A nanobody against an archaeal nucleotidyltransferase domain

Our target is a polymerase nucleotidyl transferase domain-containing protein from Thermoprotei, a group of archaea; the chain shown may be one domain of it. Proteins of this family transfer nucleotides onto other molecules.

Target sequence: MMRGVNAGSLWNGTPAMKIIEKFIEEVRDKGVTIKALILIGSRARGDWKPWSDIDLLVVVDKDEDKYKIPVGIIDARPYTISELLEGIEKCEVEIIEAFEYGKVILDDGTWAEMRSRYAEVKKKYGIERYRGGWRIRNRA

The site combines three surfaces of the target: a loop from Leu10 to Thr14, one face of a helix running from Lys18 to Glu26, and a stretch from Val71 to Arg77 that passes from loop into strand. Trp51 and Asp53 complete it. It is a mixed surface, with exposed greasy residues such as Trp11 and Ile19 beside charged ones such as Lys22 and Asp75.

The binder is a nanobody, a single antibody domain, numbered here sequentially along its chain. Its CDR3 loop faces the helix and the Val71 stretch, while its CDR2 loop lies over Trp11.

Starting binder sequence: EVQLVESGGGLVQAGGSLRLFCAASGFTVSDNMMAWLRQAPGKRREWVALIDEGGLIAYADSVKDRFTISRDNAKNTVSLQMNSLKPEDTAIYFCARMDLFLVDLWGQGTQVTVSS

Structures and outcomes alike are computed: a prediction model's view of the interface decides each verdict, and no assay has been run. Each design changes the incumbent, the best design so far, and takes its place only if it is predicted to be better.

1. What happens to binding when Leu102 to Ser is made in the binder's CDR3? Predicted binding is badly impaired, and the incumbent stays. Leu102 rests against Lys22 and Phe23 of the target; Ser102 instead hydrogen-bonds the target's Glu26. Nearby, the binder's Asp99 loses its salt bridge with Lys22, and Leu100 loses its contact with Lys18. A likely reason is that a small polar side chain cannot replace the greasy contact with Phe23.

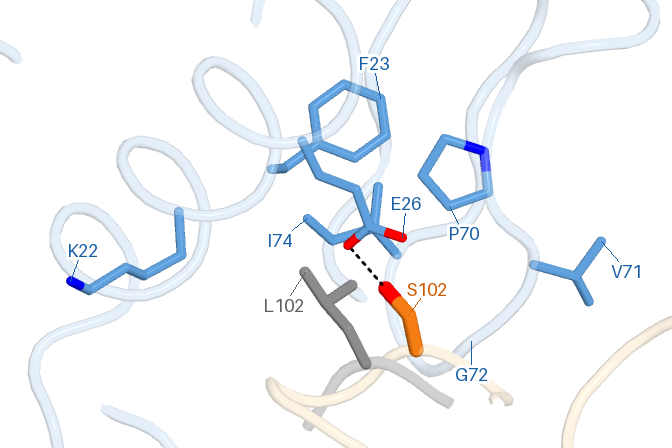
Leu102 to Ser, with the old side chain in gray, the new one in orange, and target residues including Lys22, Phe23 and Glu26 in blue. Only one of the repeated predictions is pictured each time, with dashes for its possible hydrogen bonds; a bond that most other predictions lack is treated as absent in the text.

2. Does Asp99 to Ser, also in CDR3, strengthen the binder's hold on the target? No, predicted binding stays roughly where it was, and the incumbent is kept. Asp99 makes a salt bridge with the target's Lys22, and Ser99 makes no steady contact at all. Losing a salt bridge sounds costly, yet here it barely registers; perhaps the charge pair adds little at such an exposed spot.

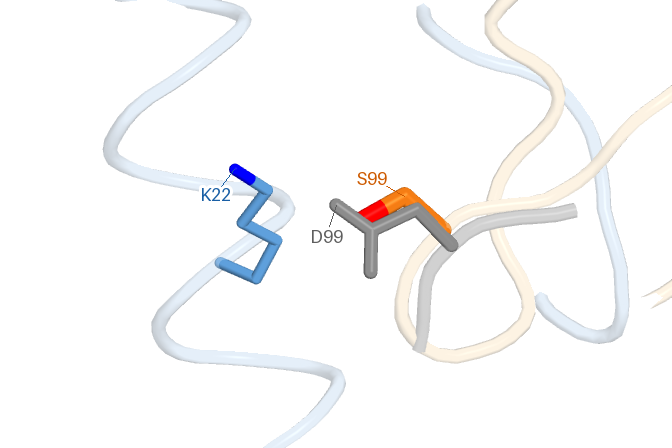
Asp99 to Ser, beside Lys22 of the target.

3. Keep, cut or indifferent: Leu102 to Asp, at the CDR3 position already seen as Ser? Cut; binding is predicted to be far worse, and Leu102 remains. The leucine's contacts with Lys22 and Phe23 are the ones at stake, but the model does not place Asp102 reliably, so its new surroundings explain nothing. What can be inferred is that Asp, like Ser, gives up a greasy side chain where the target offers Phe23.

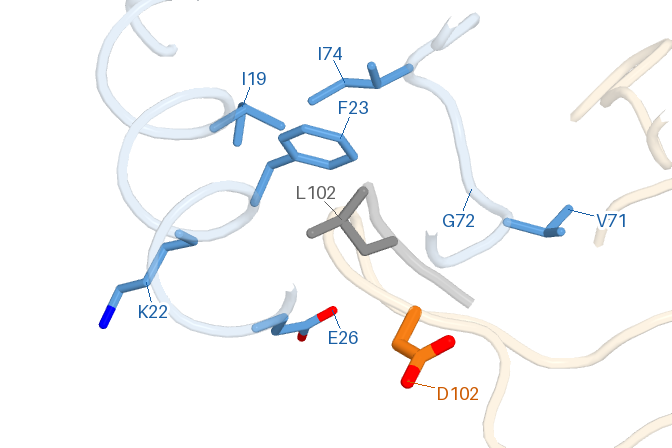
Leu102 to Asp, with Ile19, Lys22, Phe23 and Glu26 among the target residues drawn.

4. How does binding respond to Ser30 to Lys, in the binder's CDR1? It is predicted to be unchanged, so the incumbent stands. Neither Ser30 nor Lys30 has a steady contact with the target. The simplest inference is that a new charge matters little when it has no partner within reach.

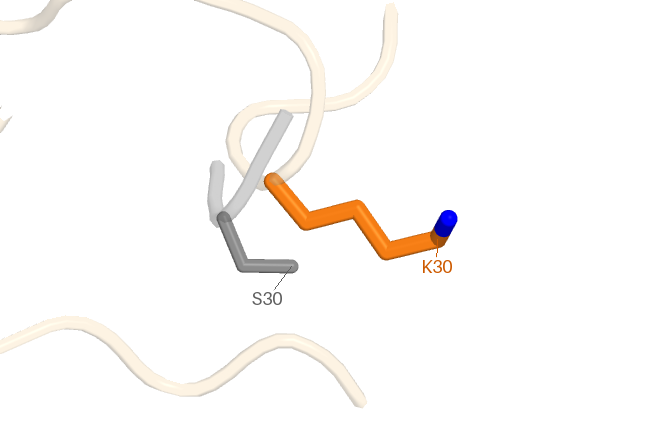
Ser30 to Lys, in a region with no target residue close enough to be drawn.

5. Does Ala58 to Met, in CDR2, improve the binder's grip? Yes, predicted binding gets stronger, and Met58 is carried forward into the new incumbent. Ala58 touches only Trp11 of the target, whereas Met58 reaches both Trp11 and Trp51. The probable benefit is size: a longer greasy side chain covers more of two aromatic residues than a single methyl group can.

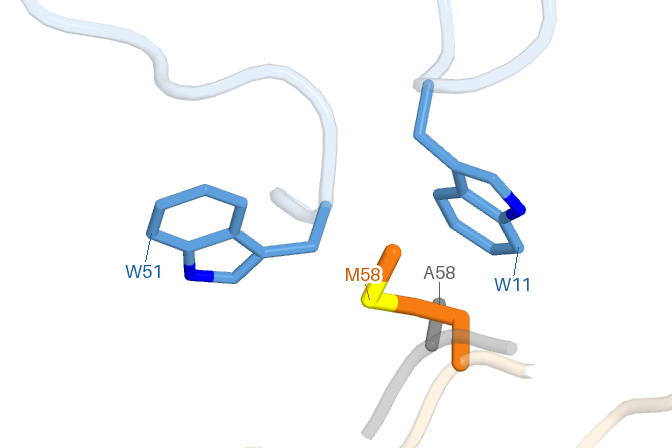
Ala58 to Met, with Trp11 and Trp51 of the target.

6. With Met58 in place, is Leu56 to Tyr, also in CDR2, one to keep, cut or shrug at? Cut; predicted binding worsens, and Leu56 stays. The leucine lies against Trp11 and Asn12 of the target. Tyr56 keeps Trp11 but loses Asn12, and the binder's framework residue Trp47 also loses its contact with Trp11. The bulkier ring may disturb its neighbours, though the model shows only the lost contacts, not their cause.

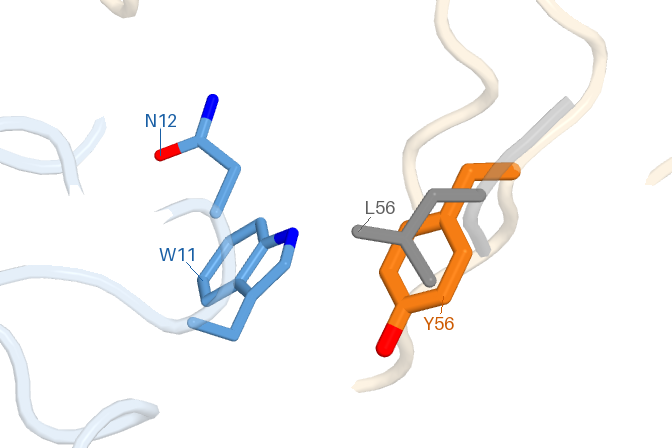
Leu56 to Tyr in the design carrying Met58, with Trp11 and Asn12 of the target.

7. What becomes of binding with Met58 to Leu, one greasy residue for another? It is predicted to be severely impaired, so Met58 stays. Leu58 still meets both Trp11 and Trp51. The losses are elsewhere in the binder: Trp47 leaves Trp11, Leu56 leaves Asn12, and Asp61 drops its hydrogen bond to Trp51. Leucine is shorter and branched, which perhaps suits this spot less well than the flexible methionine.

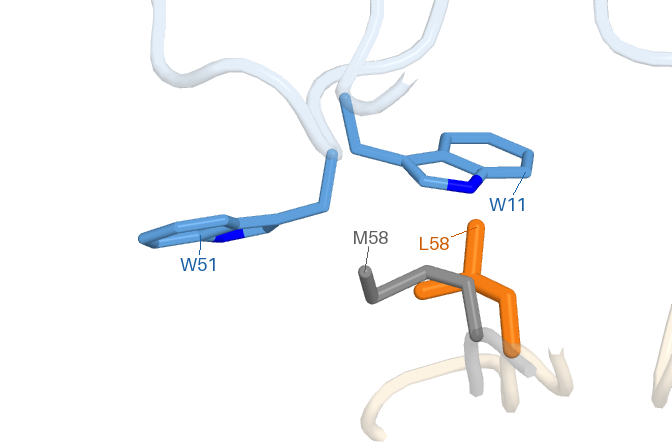
Met58 to Leu, with Trp11 and Trp51 of the target.

8. Does Leu100 to Ser, in CDR3, help the binder hold on? No, predicted binding becomes much weaker, and the incumbent keeps Leu100. That leucine sits against the target's helix, at Lys18, Ile19 and Lys22; Ser100 retains only Lys22. Contacts made by the binder's Trp47, Leu56 and Asp99 disappear too. The likeliest reason is the loss of greasy surface against Ile19.

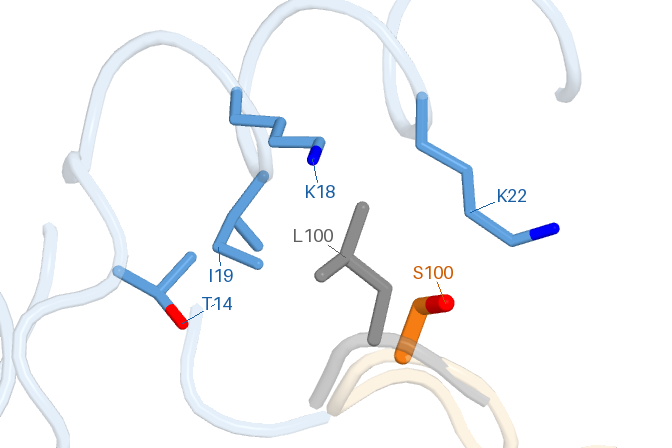
Leu100 to Ser, with Thr14, Lys18, Ile19 and Lys22 of the target.

9. Keep, cut or indifferent: Met98 to Ile, near the base of CDR3? Cut; binding is predicted to be far worse, and Met98 stays. Met98 touches Gly72 of the target, and Ile98 has no steady contact. Leu102 gains contacts with Glu26 and Pro70, but Trp47, Leu56 and Asp61 each lose one. Ile is as greasy as Met, so shape seems the better suspect: a stiffer, branched side chain may not reach Gly72.

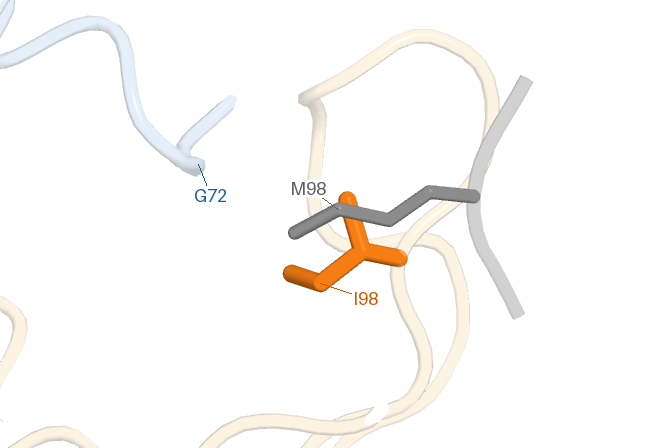
Met98 to Ile, with Gly72 of the target.

10. How does Asp52 to Glu, in CDR2, affect binding? It is predicted to improve, and Glu52 joins Met58 in the new incumbent. Asp52 has no steady contact with the target, while Glu52 hydrogen-bonds Trp11 and Asn12. Leu56 gives up its contact with Asn12 in the exchange. The charge is the same in both residues, so the gain probably comes from the extra length of Glu.

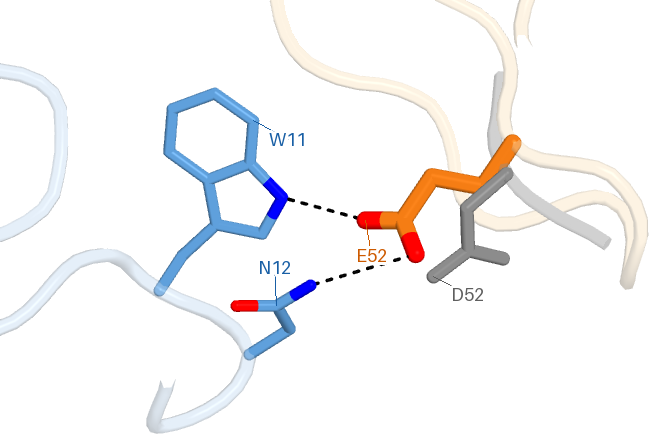
Asp52 to Glu, with Trp11 and Asn12 of the target.

11. Now that Glu52 is present, does Leu56 to Tyr strengthen the hold? No, predicted binding is about level, and the incumbent keeps Leu56. Both side chains lie against Trp11, and no other contact changes. The same replacement was predicted to be harmful before Glu52 arrived. One inference is that, with Leu56 already away from Asn12, Tyr has less to lose.

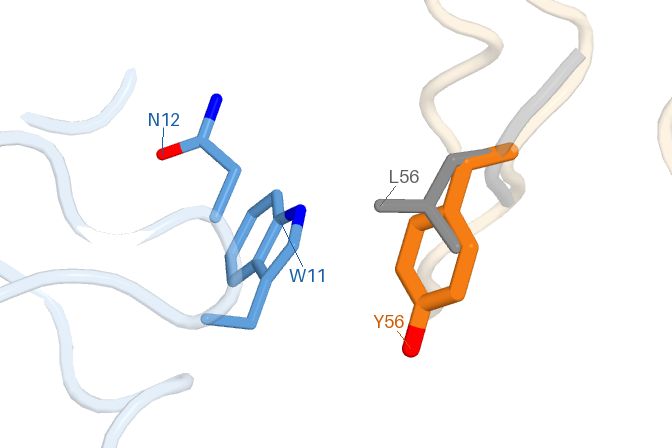
Leu56 to Tyr in the design carrying Met58 and Glu52, with Trp11 and Asn12 of the target.

12. What does Leu100 to Asp do, placing a negative charge near the target's lysines? Predicted binding is impaired, and Leu100 stays. Asp100 does form a salt bridge with Lys22, but the contacts with Lys18 and Ile19 vanish, and the binder's Phe101 loses Thr14. As with Ser100, the missing greasy contact is the likely cost, and the new charge pair does not appear to repay it.

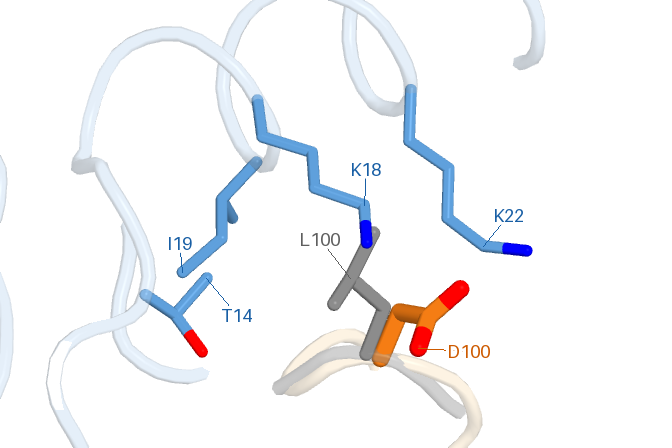
Leu100 to Asp, with Thr14, Lys18, Ile19 and Lys22 of the target.

13. Keep, cut or indifferent: Thr28 to Arg, in CDR1? Indifferent; predicted binding is flat, and the incumbent is unchanged. Neither Thr28 nor Arg28 makes a steady contact with the target. As with Lys30, an added positive charge probably counts for little out of the target's reach.

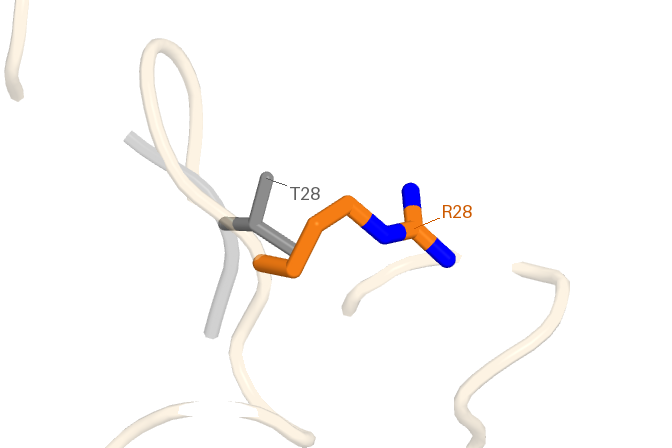
Thr28 to Arg, in a region with no target residue close enough to be drawn.

14. How does binding fare with Val103 to Trp, in CDR3? It is predicted to be badly impaired, and Val103 remains. The valine touches Val71 of the target, and its backbone also hydrogen-bonds that residue's backbone. Trp103 has no reliable modelled position, so contacts cannot explain the result. Sheer size is a reasonable suspect, since Trp is far larger than Val.

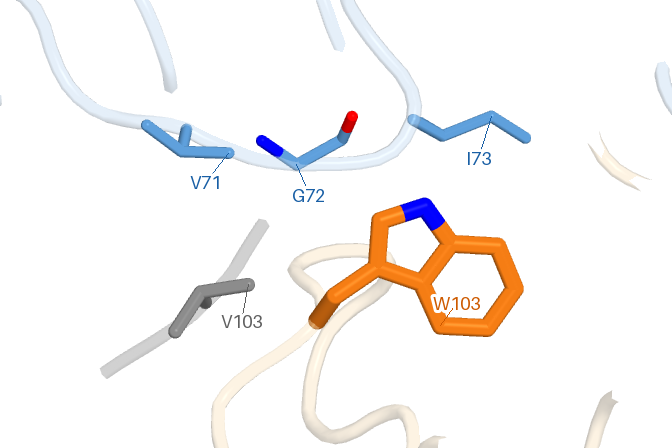
Val103 to Trp, with Val71, Gly72 and Ile73 of the target.

15. Does Leu50 to Ile, in CDR2, give a firmer hold? Yes, predicted binding improves, and Ile50 is carried forward with Met58 and Glu52. Both residues meet Trp11, and the only other change is that the binder's Leu56 regains Asn12. Leu and Ile match in size and greasiness, so a subtle difference in shape may be responsible; the contacts alone say little more.

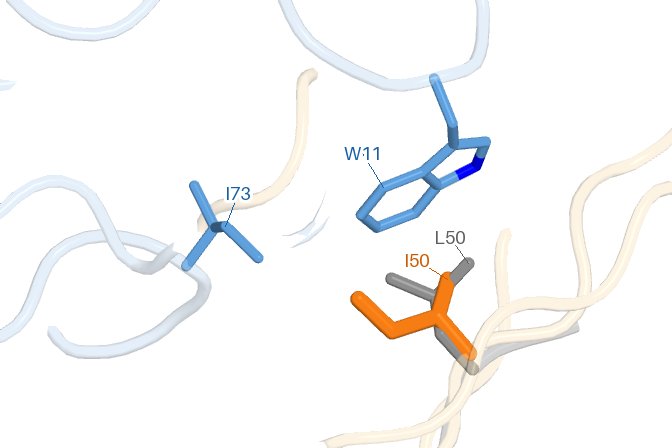
Leu50 to Ile, with Trp11 and Ile73 of the target.

16. Is Ile50 to Trp, at that same CDR2 position, a keep, a cut or neither? Cut; binding is predicted to worsen, and Ile50 stays. Trp50 touches more of the target, adding Gly72 and Ile73 to Trp11, while the binder's Met98 loses Gly72. More contact does not guarantee a better prediction: the large ring perhaps crowds out a neighbour that was already well placed.

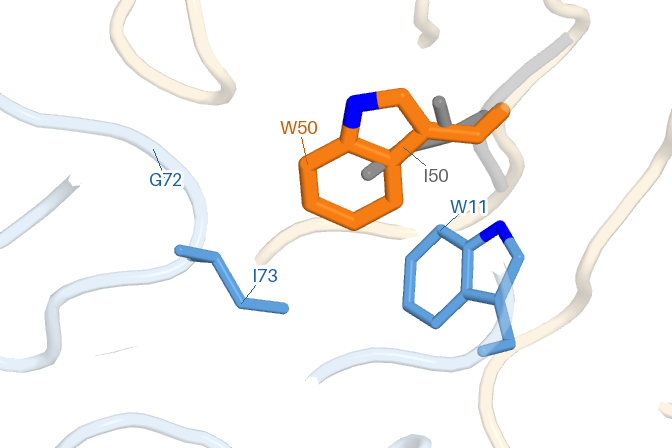
Ile50 to Trp, with Trp11, Gly72 and Ile73 of the target.

17. What is the effect of Phe101 to Leu, in CDR3? Predicted binding is severely impaired, and Phe101 stays. Leu101 keeps the backbone hydrogen bond with Ile73 and still meets Leu10, Trp11, Ile19 and Ile73, but loses Asn12, as does the binder's Leu56. The aromatic ring likely fills this site in a way the smaller leucine cannot.

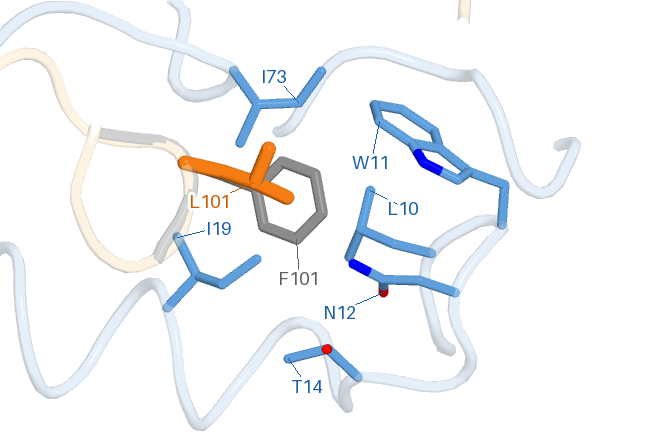
Phe101 to Leu, with Leu10, Trp11, Asn12, Thr14, Ile19 and Ile73 of the target.

The best design overall is therefore the starting nanobody with three CDR2 replacements: Ala58 to Met, Asp52 to Glu and Leu50 to Ile. It is predicted to bind far better than the starting design.

Final binder sequence: EVQLVESGGGLVQAGGSLRLFCAASGFTVSDNMMAWLRQAPGKRREWVAIIEEGGLIMYADSVKDRFTISRDNAKNTVSLQMNSLKPEDTAIYFCARMDLFLVDLWGQGTQVTVSS

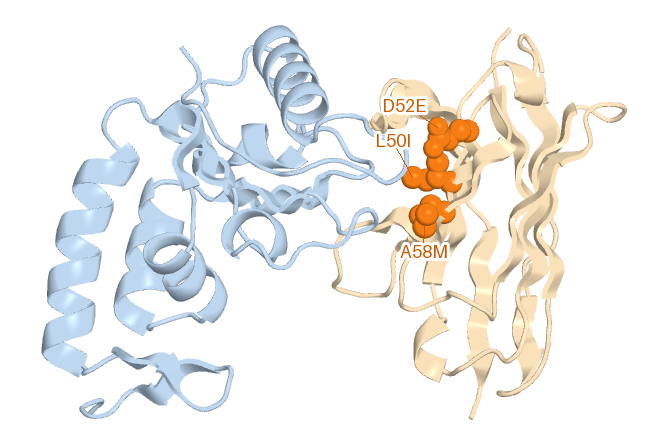
The whole final complex, with the target in pale blue, the binder in pale orange, and the side chains that differ from the start as orange spheres.

What, then, does this target want from a binder? The predictions favor a greasy CDR3. Leucine is preferred at 100, against Ile19 and the helix lysines, and at 102, by Phe23; Ser and Asp are predicted to be harmful at both. Position 101 favors the aromatic Phe over Leu, position 98 favors Met over Ile, and position 103 favors the compact Val over Trp.

In CDR2, the predictions favor side chains that fit around Trp11: a long, flexible Met at 58, rather than Ala or Leu; a Glu at 52, long enough to hydrogen-bond Trp11 and Asn12; and Ile at 50, rather than Leu or the bulky Trp. At 56, Leu is the safer choice, since Tyr is predicted to be harmful in one setting and neutral in another.

Charge deserves caution. The salt bridge from Asp99 to Lys22 looks dispensable, at least in the starting design, and the one gained by Asp100 does not make up for a lost leucine. The binder's Arg44 pairs with the target's Asp75, but no replacement tests that pair, so its worth remains open. Added positive charge at 28 or 30, away from the target, is predicted to change little. Avoid, above all, trading greasy CDR3 contacts for polar ones, and avoid judging a replacement by how much it touches.